The target was a DUF3658 domain-containing protein from Lysinibacillus.

Target sequence: MPENFYDSFIVKRLKEMHQEQGHVDFIQTGTFLLELLASMEKQPNIFYLEYRIRYLVYNGTLVLKGIPKSMRHYYVKLRQKTSLV

Starting nanobody, numbered sequentially along the chain: QVQLVESGGGLVQAGGSLRLSCAASGFIFNPDIWRWYRQAPGKEREWVAAITVVGGSTYYADSVKGRFTISRDNAKNTVYLQMNSLKPEDTAVYYCNVLDVEGLEYIYDYWGQGTQVTVSA

In silico complex, binder last:
Amino acid sequence: MPENFYDSFIVKRLKEMHQEQGHVDFIQTGTFLLELLASMEKQPNIFYLEYRIRYLVYNGTLVLKGIPKSMRHYYVKLRQKTSLV
Amino acid sequence: QVQLVESGGGLVQAGGSLRLSCAASGFIFNPDIWRWYRQAPGKEREWVAAITVVGGSTYYADSVKGRFTISRDNAKNTVYLQMNSLKPEDTAVYYCNVLDVEGLEYIYDYWGQGTQVTVSA
């Protein structure tokens, strides 16, 4: 699949938010979308951003928690390595 | 009816400082995002800064990072832009903007009328 412009931006911002928190934990998707929208120079379509977030969950880049009934009802985080010995 | 009123613009020498304010009135009590834009003569409007109301996260255009600071006072329904180390390139009409994404079914944005900032060499 061709790389989508927004996918790189979504992953980068989510990584930054994890670093600001000091650990990788689930972030409510609605909160994350508002942060994405606030951080972009052009006014993007927020529903398209959520669509790309859902694609990144589908392709394994992100992990989803909750029931995706609306952006306020589910959470996402970056998929991590599962083990360190 | 929502009204945004900017203030604090004016004429300042290069290297100087100004503080812009924008107060919202009407039925918008808690917008989701405050933003500042500017438009220089003969140019397209450009984004300057944003702040999220709930989280207080701040974001800046590269051209103003380190010089401008956005802040808000949620109790006063007001956003501020502290502009330091001003350059003639910062000369523009500065616009306040709020974004309200209620329920994700509707995206509402509201604009102020603008305040002139002029930075002389």
């Amino acid at each position: 699949m061709p790389e989508n412009f927004y996918d790189s931006f979504i992953v980068k911002r989510l990584k930054e938010m994890h670093q600001e928190q000091g650990h990788v934990d689930f972030i409510q998707t609605g909160t994350f979308l508002l942060e994405l929208l606030a951080s972009m120079e052009k006014q993007p379509n927020i529903f398209y951003l959520e669509y790309r977030i859902r694609y990144l969950v589908y392709n394994g880049t992100l992990v989803l928690k909750g029931i995706p009934k609306s952006m306020r009802h589910y959470y996402v985080k970056l998929r991590q390595k599962t083990s360190l010995v | 009816q929502v009204q945004l009123v900017e203030s604090g613009g004016g004429l300042v020498q290069a290297g100087g400082s100004l503080r812009l304010s924008c107060a919202a009135s009407g039925f918008i009590f808690n917008p989701d995002i405050w933003r500042w834009y500017r438009q220089a003569p003969g140019k397209e409007r450009e984004w300057v800064a944003a702040i999220t109301v709930v989280g207080g996260s701040t974001y800046y255009a590269d051209s103003v990072k380190g010089r401008f600071t956005i802040s808000r006072d949620n109790a006063k329904n007001t956003v501020y832009l502290q502009m330091n180390s001003l350059k003639p390139e910062d000369t523009a009409v500065y616009y306040c903007n709020v974004l309200d994404v209620e329920g994700l079914e509707y995206i509402y944005d509201y604009w102020g009328q603008g305040t002139q900032v002029t930075v002389s060499a």

Every structure and every effect on binding described here came from computation, not from an experiment.

## Step 1: Y59M

We begin in the binder's CDR2 with Y59M, which underperformed the starting design in silico. The mutation traded an aromatic ring and its hydroxyl for a flexible thioether chain. Neither version could be placed reliably on the target, so contacts could not explain the difference. The start remained the running best.

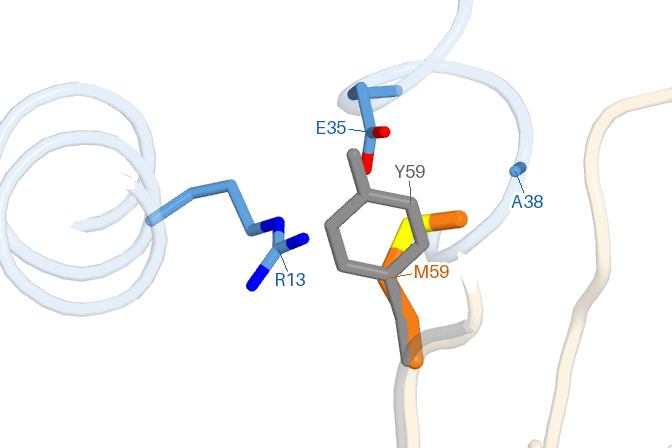
Y59M near target Arg13, Glu35 and Ala38, with the old binder laid onto the new pose, the old side chain gray, the new one orange and target residues blue. Each close-up shows one of several predicted models, with close polar atoms joined by dashes; the text follows the consensus of the predictions, so the two can differ.

## Step 2: L99Y

L99Y, in CDR3, made the nanobody more likely to bind, by the model. With leucine, its position on the target had been uncertain. Now a pose emerged, with Tyr99 resting against Leu34 and Leu37 on a target helix. The larger ring probably covered these hydrophobic side chains better than leucine could. This became the running best.

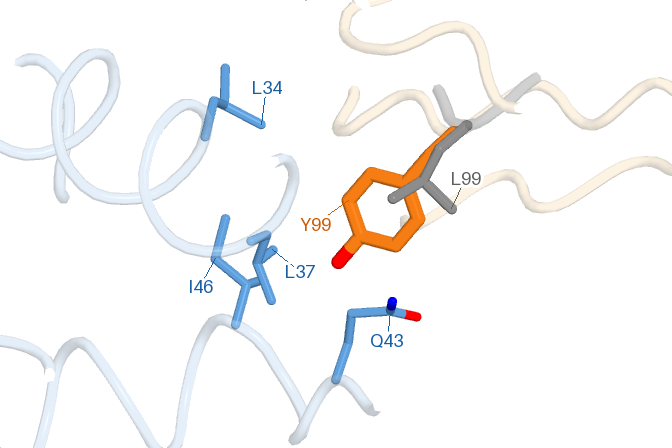
L99Y with target Leu34, Leu37, Gln43 and Ile46.

## Step 3: I33V

The CDR1 mutation I33V was inferior by the score and was dropped. Binder Ile33 had nestled against target Leu34 and Ala38, whereas the valine variant had no dependable pose. Valine is just one carbon smaller, which suggests that this hydrophobic patch needed isoleucine's full reach.

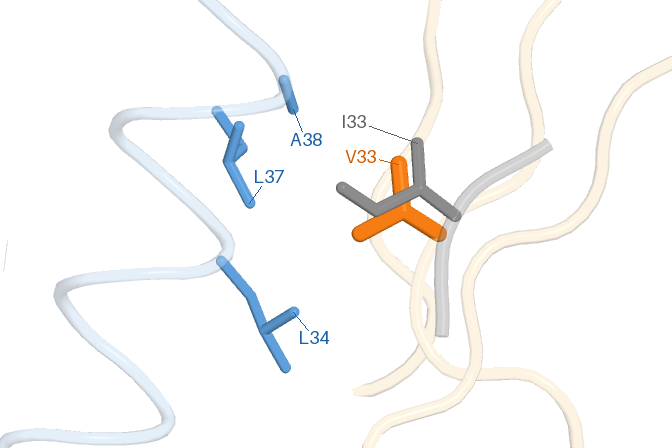
I33V beside target Leu34, Leu37 and Ala38.

## Step 4: A50S

A50S, in CDR2, performed about the same as the running best in silico. Like alanine, Ser50 lay against target Ala38, and it added a hydrogen bond to that residue's backbone. Meanwhile, binder Arg35 lost its hydrogen bond to the backbone of target Leu37. Gain and loss may have cancelled, and Ala50 stayed.

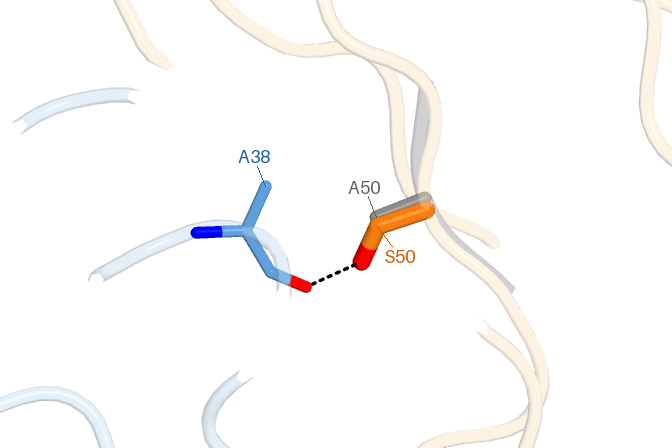
A50S next to target Ala38.

## Step 5: D32P and V101P

Together, D32P in CDR1 and V101P in CDR3 were predicted to destabilize the complex. Binder Asp32 had touched target Leu34 and formed a salt bridge with Arg72. Binder Val101 had met target Ile46 and hydrogen-bonded to Arg72 through its backbone. With the prolines, the pose became uncertain. Proline restricts the backbone and lacks an amide hydrogen, so either mutation might have disturbed its loop. Neither was kept.

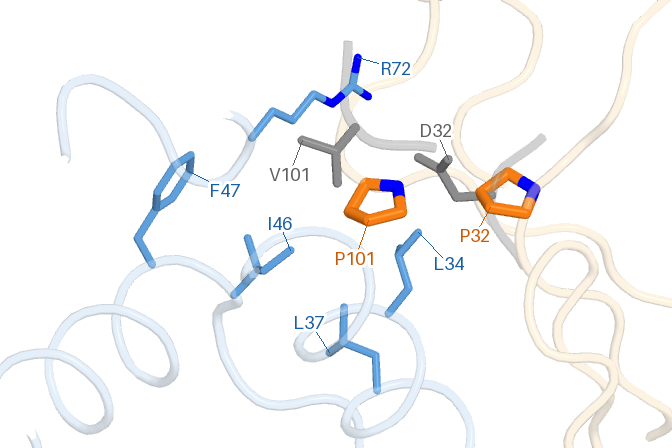
D32P and V101P with target Leu34, Leu37, Ile46, Phe47 and Arg72.

## Step 6: R35N

With R35N in CDR1, the nanobody was far less likely to bind, by the model. Arg35 had reached the backbone of target Leu37 with a hydrogen bond and leaned on target Gln43. The asparagine variant found no convincing placement. Its short, neutral side chain presumably could not span the same gap, and the mutation was discarded.

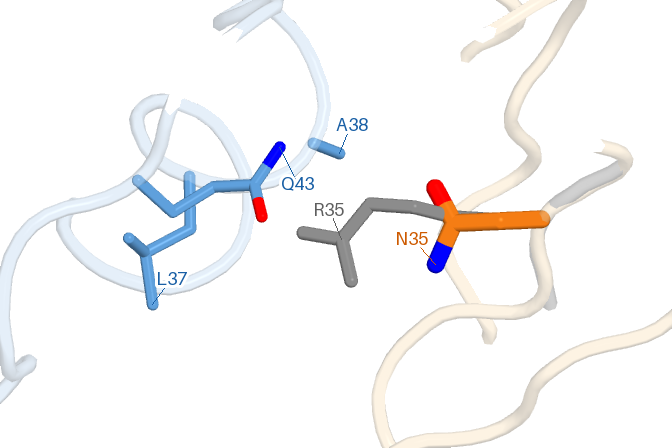
R35N, laid onto the earlier design's pose, with target Leu37, Ala38 and Gln43.

## Step 7: D32E and E105F

Pairing D32E in CDR1 with E105F in CDR3 left the design roughly level by the score. Glu32 still touched target Leu34 but lacked aspartate's salt bridge to Arg72. Phe105, like the glutamate before it, only grazed target Phe47. Elsewhere, binder Val101 lost its backbone hydrogen bond to Arg72, while binder Leu104 came to rest against that arginine. The salt bridge thus appeared dispensable, though the running best did not change.

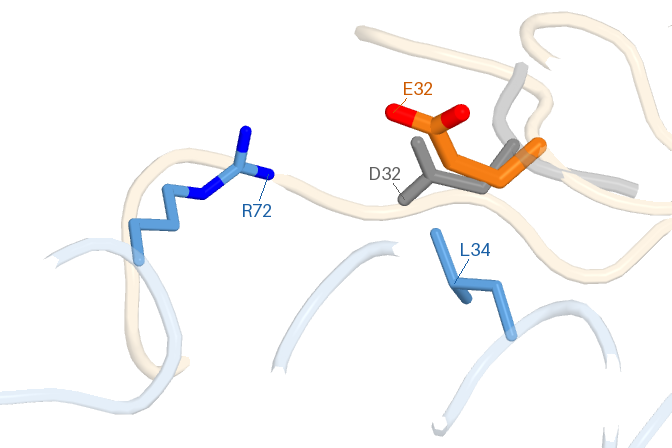
D32E with target Leu34 and Arg72.

## Step 8: T52N

T52N, in CDR2, underperformed by a wide margin in silico. Thr52 had both hydrogen-bonded to target Glu35 and sat snugly against it, and with asparagine no reliable pose remained. Asparagine can also donate hydrogen bonds, so threonine's compact shape and the position of its hydroxyl probably mattered. Thr52 was retained.

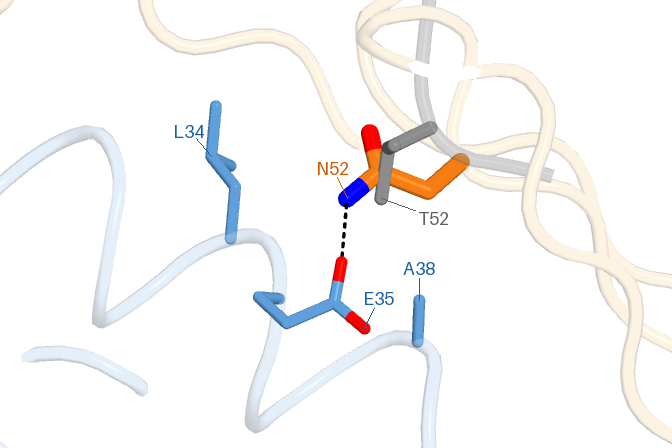
T52N near target Leu34, Glu35 and Ala38.

## Step 9: T52H and L104S

T52H in CDR2, combined with L104S in CDR3, was inferior by the score and was set aside. Thr52 had engaged target Glu35, and Leu104 had touched target Ser70, but the variant could not be positioned with confidence. A poor fit for the bulkier histidine would agree with the previous step, although the loss of leucine could also have contributed.

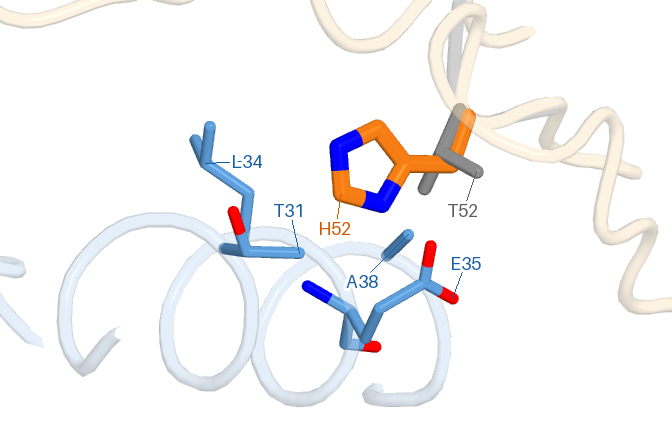
T52H, laid onto the earlier design's pose, with target Thr31, Leu34, Glu35 and Ala38.

## Step 10: V54I and Y99E

V54I in CDR2 and Y99E in CDR3 were predicted to destabilize the complex severely. Val54 had made no consistent contact, whereas Tyr99 had covered target Leu34 and Leu37. The variant had no well-defined pose. Putting a carboxylate against those leucines seemed the likelier cause, though neither mutation was tested alone. Both were rejected.

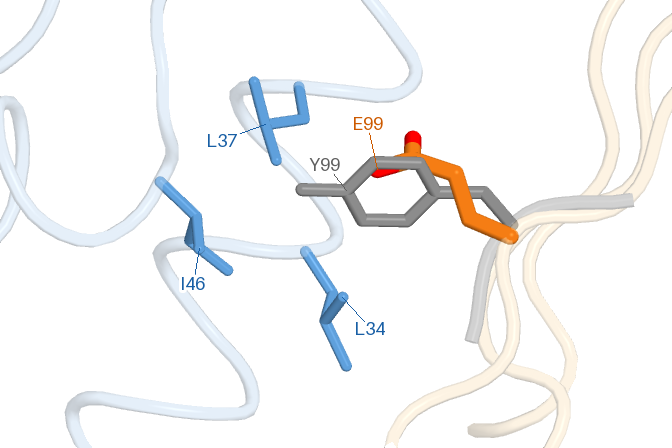
Y99E, laid onto the earlier design's pose, with target Leu34, Leu37 and Ile46.

## Step 11: R35K and D109N

R35K in CDR1 with D109N in CDR3 outperformed the running best in silico, and both were carried forward. Lys35 kept arginine's hydrogen bond to the backbone of target Leu37, added one to the backbone of Met40, and lay against Ala38 instead of Gln43. Asn109 hydrogen-bonded to target Gln43, where aspartate had made no lasting contact.

Binder Asn97 and Tyr99 also engaged Gln43, and binder Tyr37 bonded to the backbone of target Glu41. The Asp32 salt bridge disappeared, as did Tyr99's contact with target Leu34. A closer fit along the target loop from Met40 to Gln43 plausibly outweighed these losses, with the credit belonging to the pair.

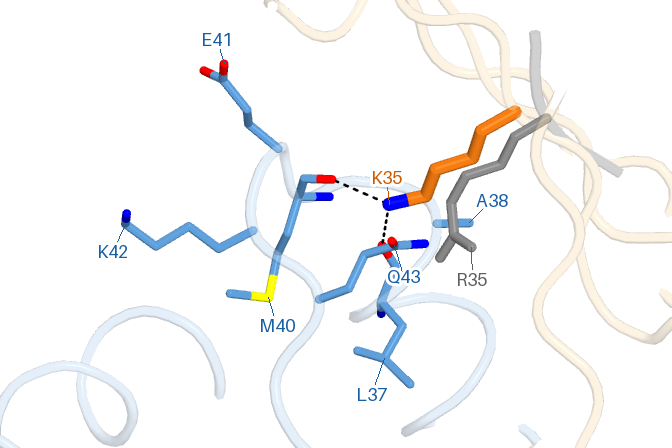
R35K with target Leu37, Ala38, Met40, Glu41, Lys42 and Gln43.

## Step 12: L104Y and E105R

Two CDR3 mutations, L104Y and E105R, were predicted to stabilize the complex, and both joined the running best. Leu104 had rested on target Ser70. Tyr104 instead settled among target Gly30, Leu34, Ile46, Met71 and Arg72 and hydrogen-bonded to the Gly30 backbone. Tyrosine suits such a site, offering a broad nonpolar ring with a polar tip. Arg105, like glutamate, merely brushed target Phe47. The contacts therefore pointed to Tyr104, but no variant isolated its effect.

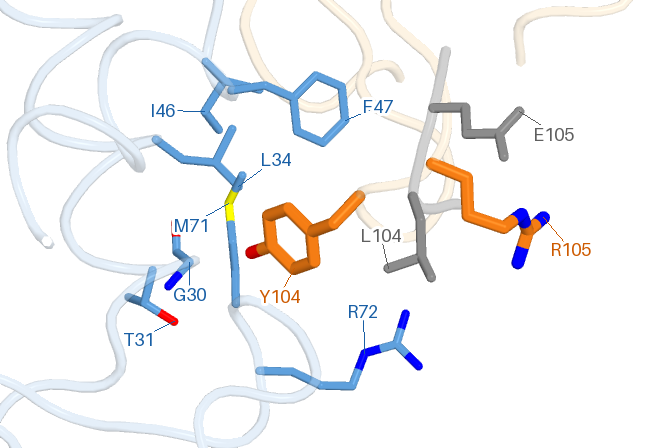
L104Y and E105R, with the old binder laid onto the new pose, among target Gly30, Leu34, Ile46, Phe47, Met71 and Arg72.

## Step 13: S57P and I107S

S57P in CDR2 plus I107S in CDR3 proved far inferior by the score. Pro57 touched target Glu35 but could not supply serine's hydrogen bond. Ile107 had lain across target Asn45, Ile46 and Phe47, while Ser107 only skimmed Asn45 and Phe47. Binder Tyr59 also lost hold of target Arg13, and Tyr99 lost its bond to the backbone of target Pro44. New contacts from Tyr99 to target Ile46 and from Tyr104 to target Ser70 apparently could not compensate, and the pair was dropped.

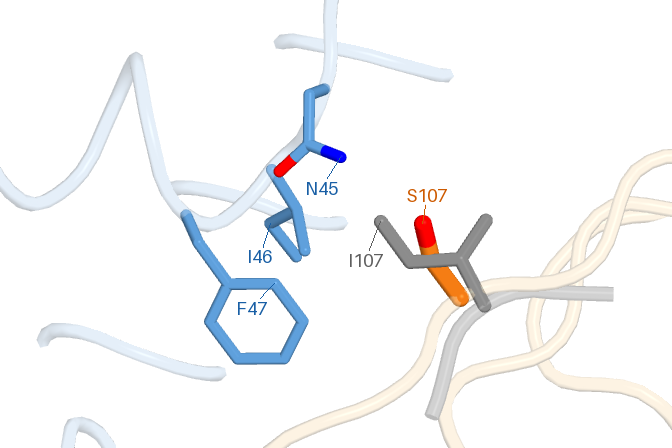
I107S beside target Asn45, Ile46 and Phe47.

## Step 14: G55T and G103D

G55T in CDR2 and G103D in CDR3 made binding less likely, by the model. Thr55 gained a hydrogen bond and close contact with target Glu35, which glycine had hardly reached. However, Asp103 lost Gly103's backbone hydrogen bond to target Arg72, and neighbouring Tyr104 came away from target Leu34 and Ile46. Glycine's flexibility at 103 may have helped seat that ring. Both glycines stayed.

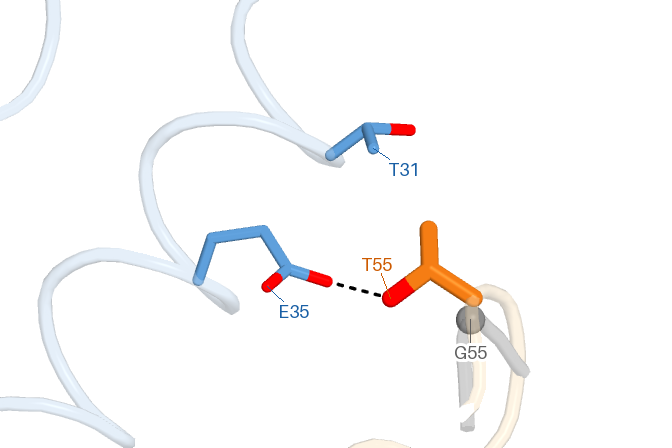
G55T with target Thr31 and Glu35.

## Step 15: S57G and Y59N

The CDR2 pair S57G and Y59N underperformed in silico and was not kept. Gly57 lacked serine's hydrogen bond to target Glu35. Asn59 still touched target Ala38 and Ser39, but gave up tyrosine's hydrogen bonds to Arg13 and Glu35 and its packing against Arg13. Removing both hydroxyl groups from around Glu35 was a plausible cause, though their separate shares remained unknown.

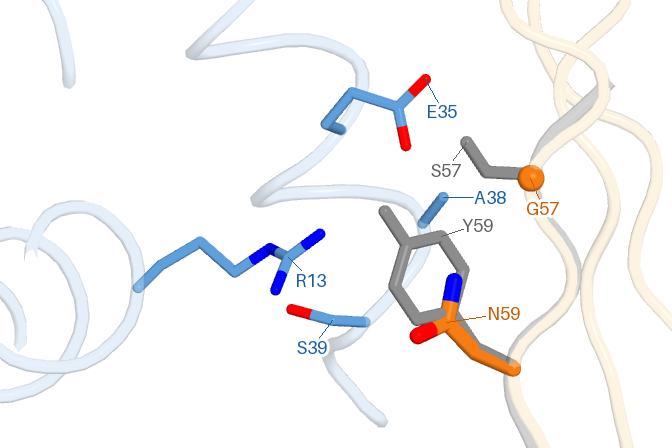
S57G and Y59N with target Arg13, Glu35, Ala38 and Ser39.

## Step 16: I33T

I33T, in CDR1, was predicted to destabilize the complex greatly, and the running best stood. Ile33 had spanned target Leu34, Leu37 and Ala38, whereas Thr33 reached only Ala38. Binder Tyr99 also lost its contact with target Gln43 and its bonds to the backbones of Pro44 and Ile46. As with valine, a smaller side chain seemed to underfill the site, and threonine's polarity probably suited the leucines poorly.

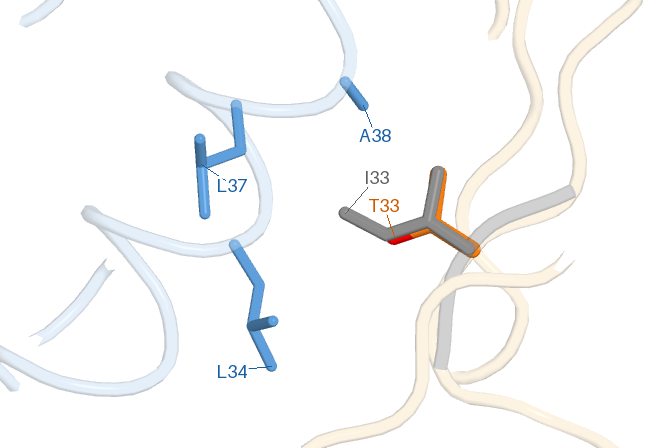
I33T beside target Leu34, Leu37 and Ala38.

## What this target wants from a binder

The overall best design came from step 12 and carried R35K, L99Y, L104Y, E105R and D109N. It far outperformed the start in silico, with moderate confidence in its predicted interface.

Final sequence: QVQLVESGGGLVQAGGSLRLSCAASGFIFNPDIWKWYRQAPGKEREWVAAITVVGGSTYYADSVKGRFTISRDNAKNTVYLQMNSLKPEDTAVYYCNVYDVEGYRYIYNYWGQGTQVTVSA

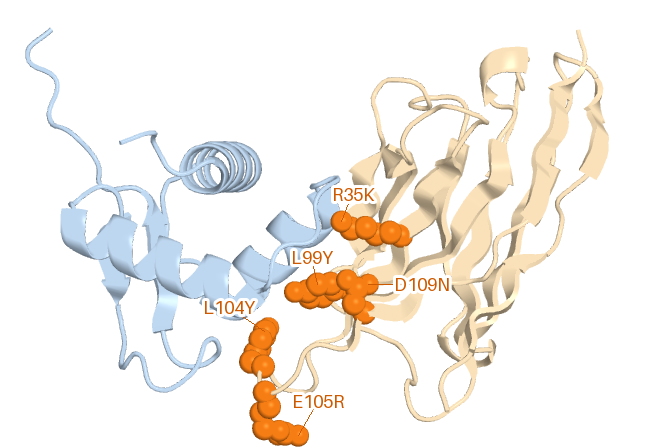
The whole final complex, with the target pale blue, the binder pale orange and the side chains that differ from the start as orange spheres.

The predictions favored hydrophobic cover over target Leu34, Leu37, Ala38 and Ile46. On the binder, that meant isoleucine at 33, nonpolar side chains at 101 and 107, and tyrosines at 99 and 104, which combined packing with hydrogen bonds to the target backbone.

Around this patch, they favored precisely placed polar groups. Binder Thr52, Ser57 and Tyr59 offered hydroxyls to target Glu35, and Tyr59 also held Arg13. A long donor at binder position 35, lysine in the best design, reached the backbones of target Leu37 and Met40. Framework Tyr37 and Trp47 met target Glu41, and binder Asn97 met Gln43. The case for binder Arg105 and Asn109 was weaker, since neither made a firm contact in the final complex.

The predictions argued against shrinking binder position 33, putting a short neutral residue at 35, or enlarging Thr52. Less directly, because the mutations came in pairs, they also disfavored a negative charge at 99, prolines in the contacting loops, small polar residues at 59 or 107, and the loss of Gly103. An added hydrogen bond was not enough on its own: the favored designs extended the interface while keeping the hydrophobic patch covered.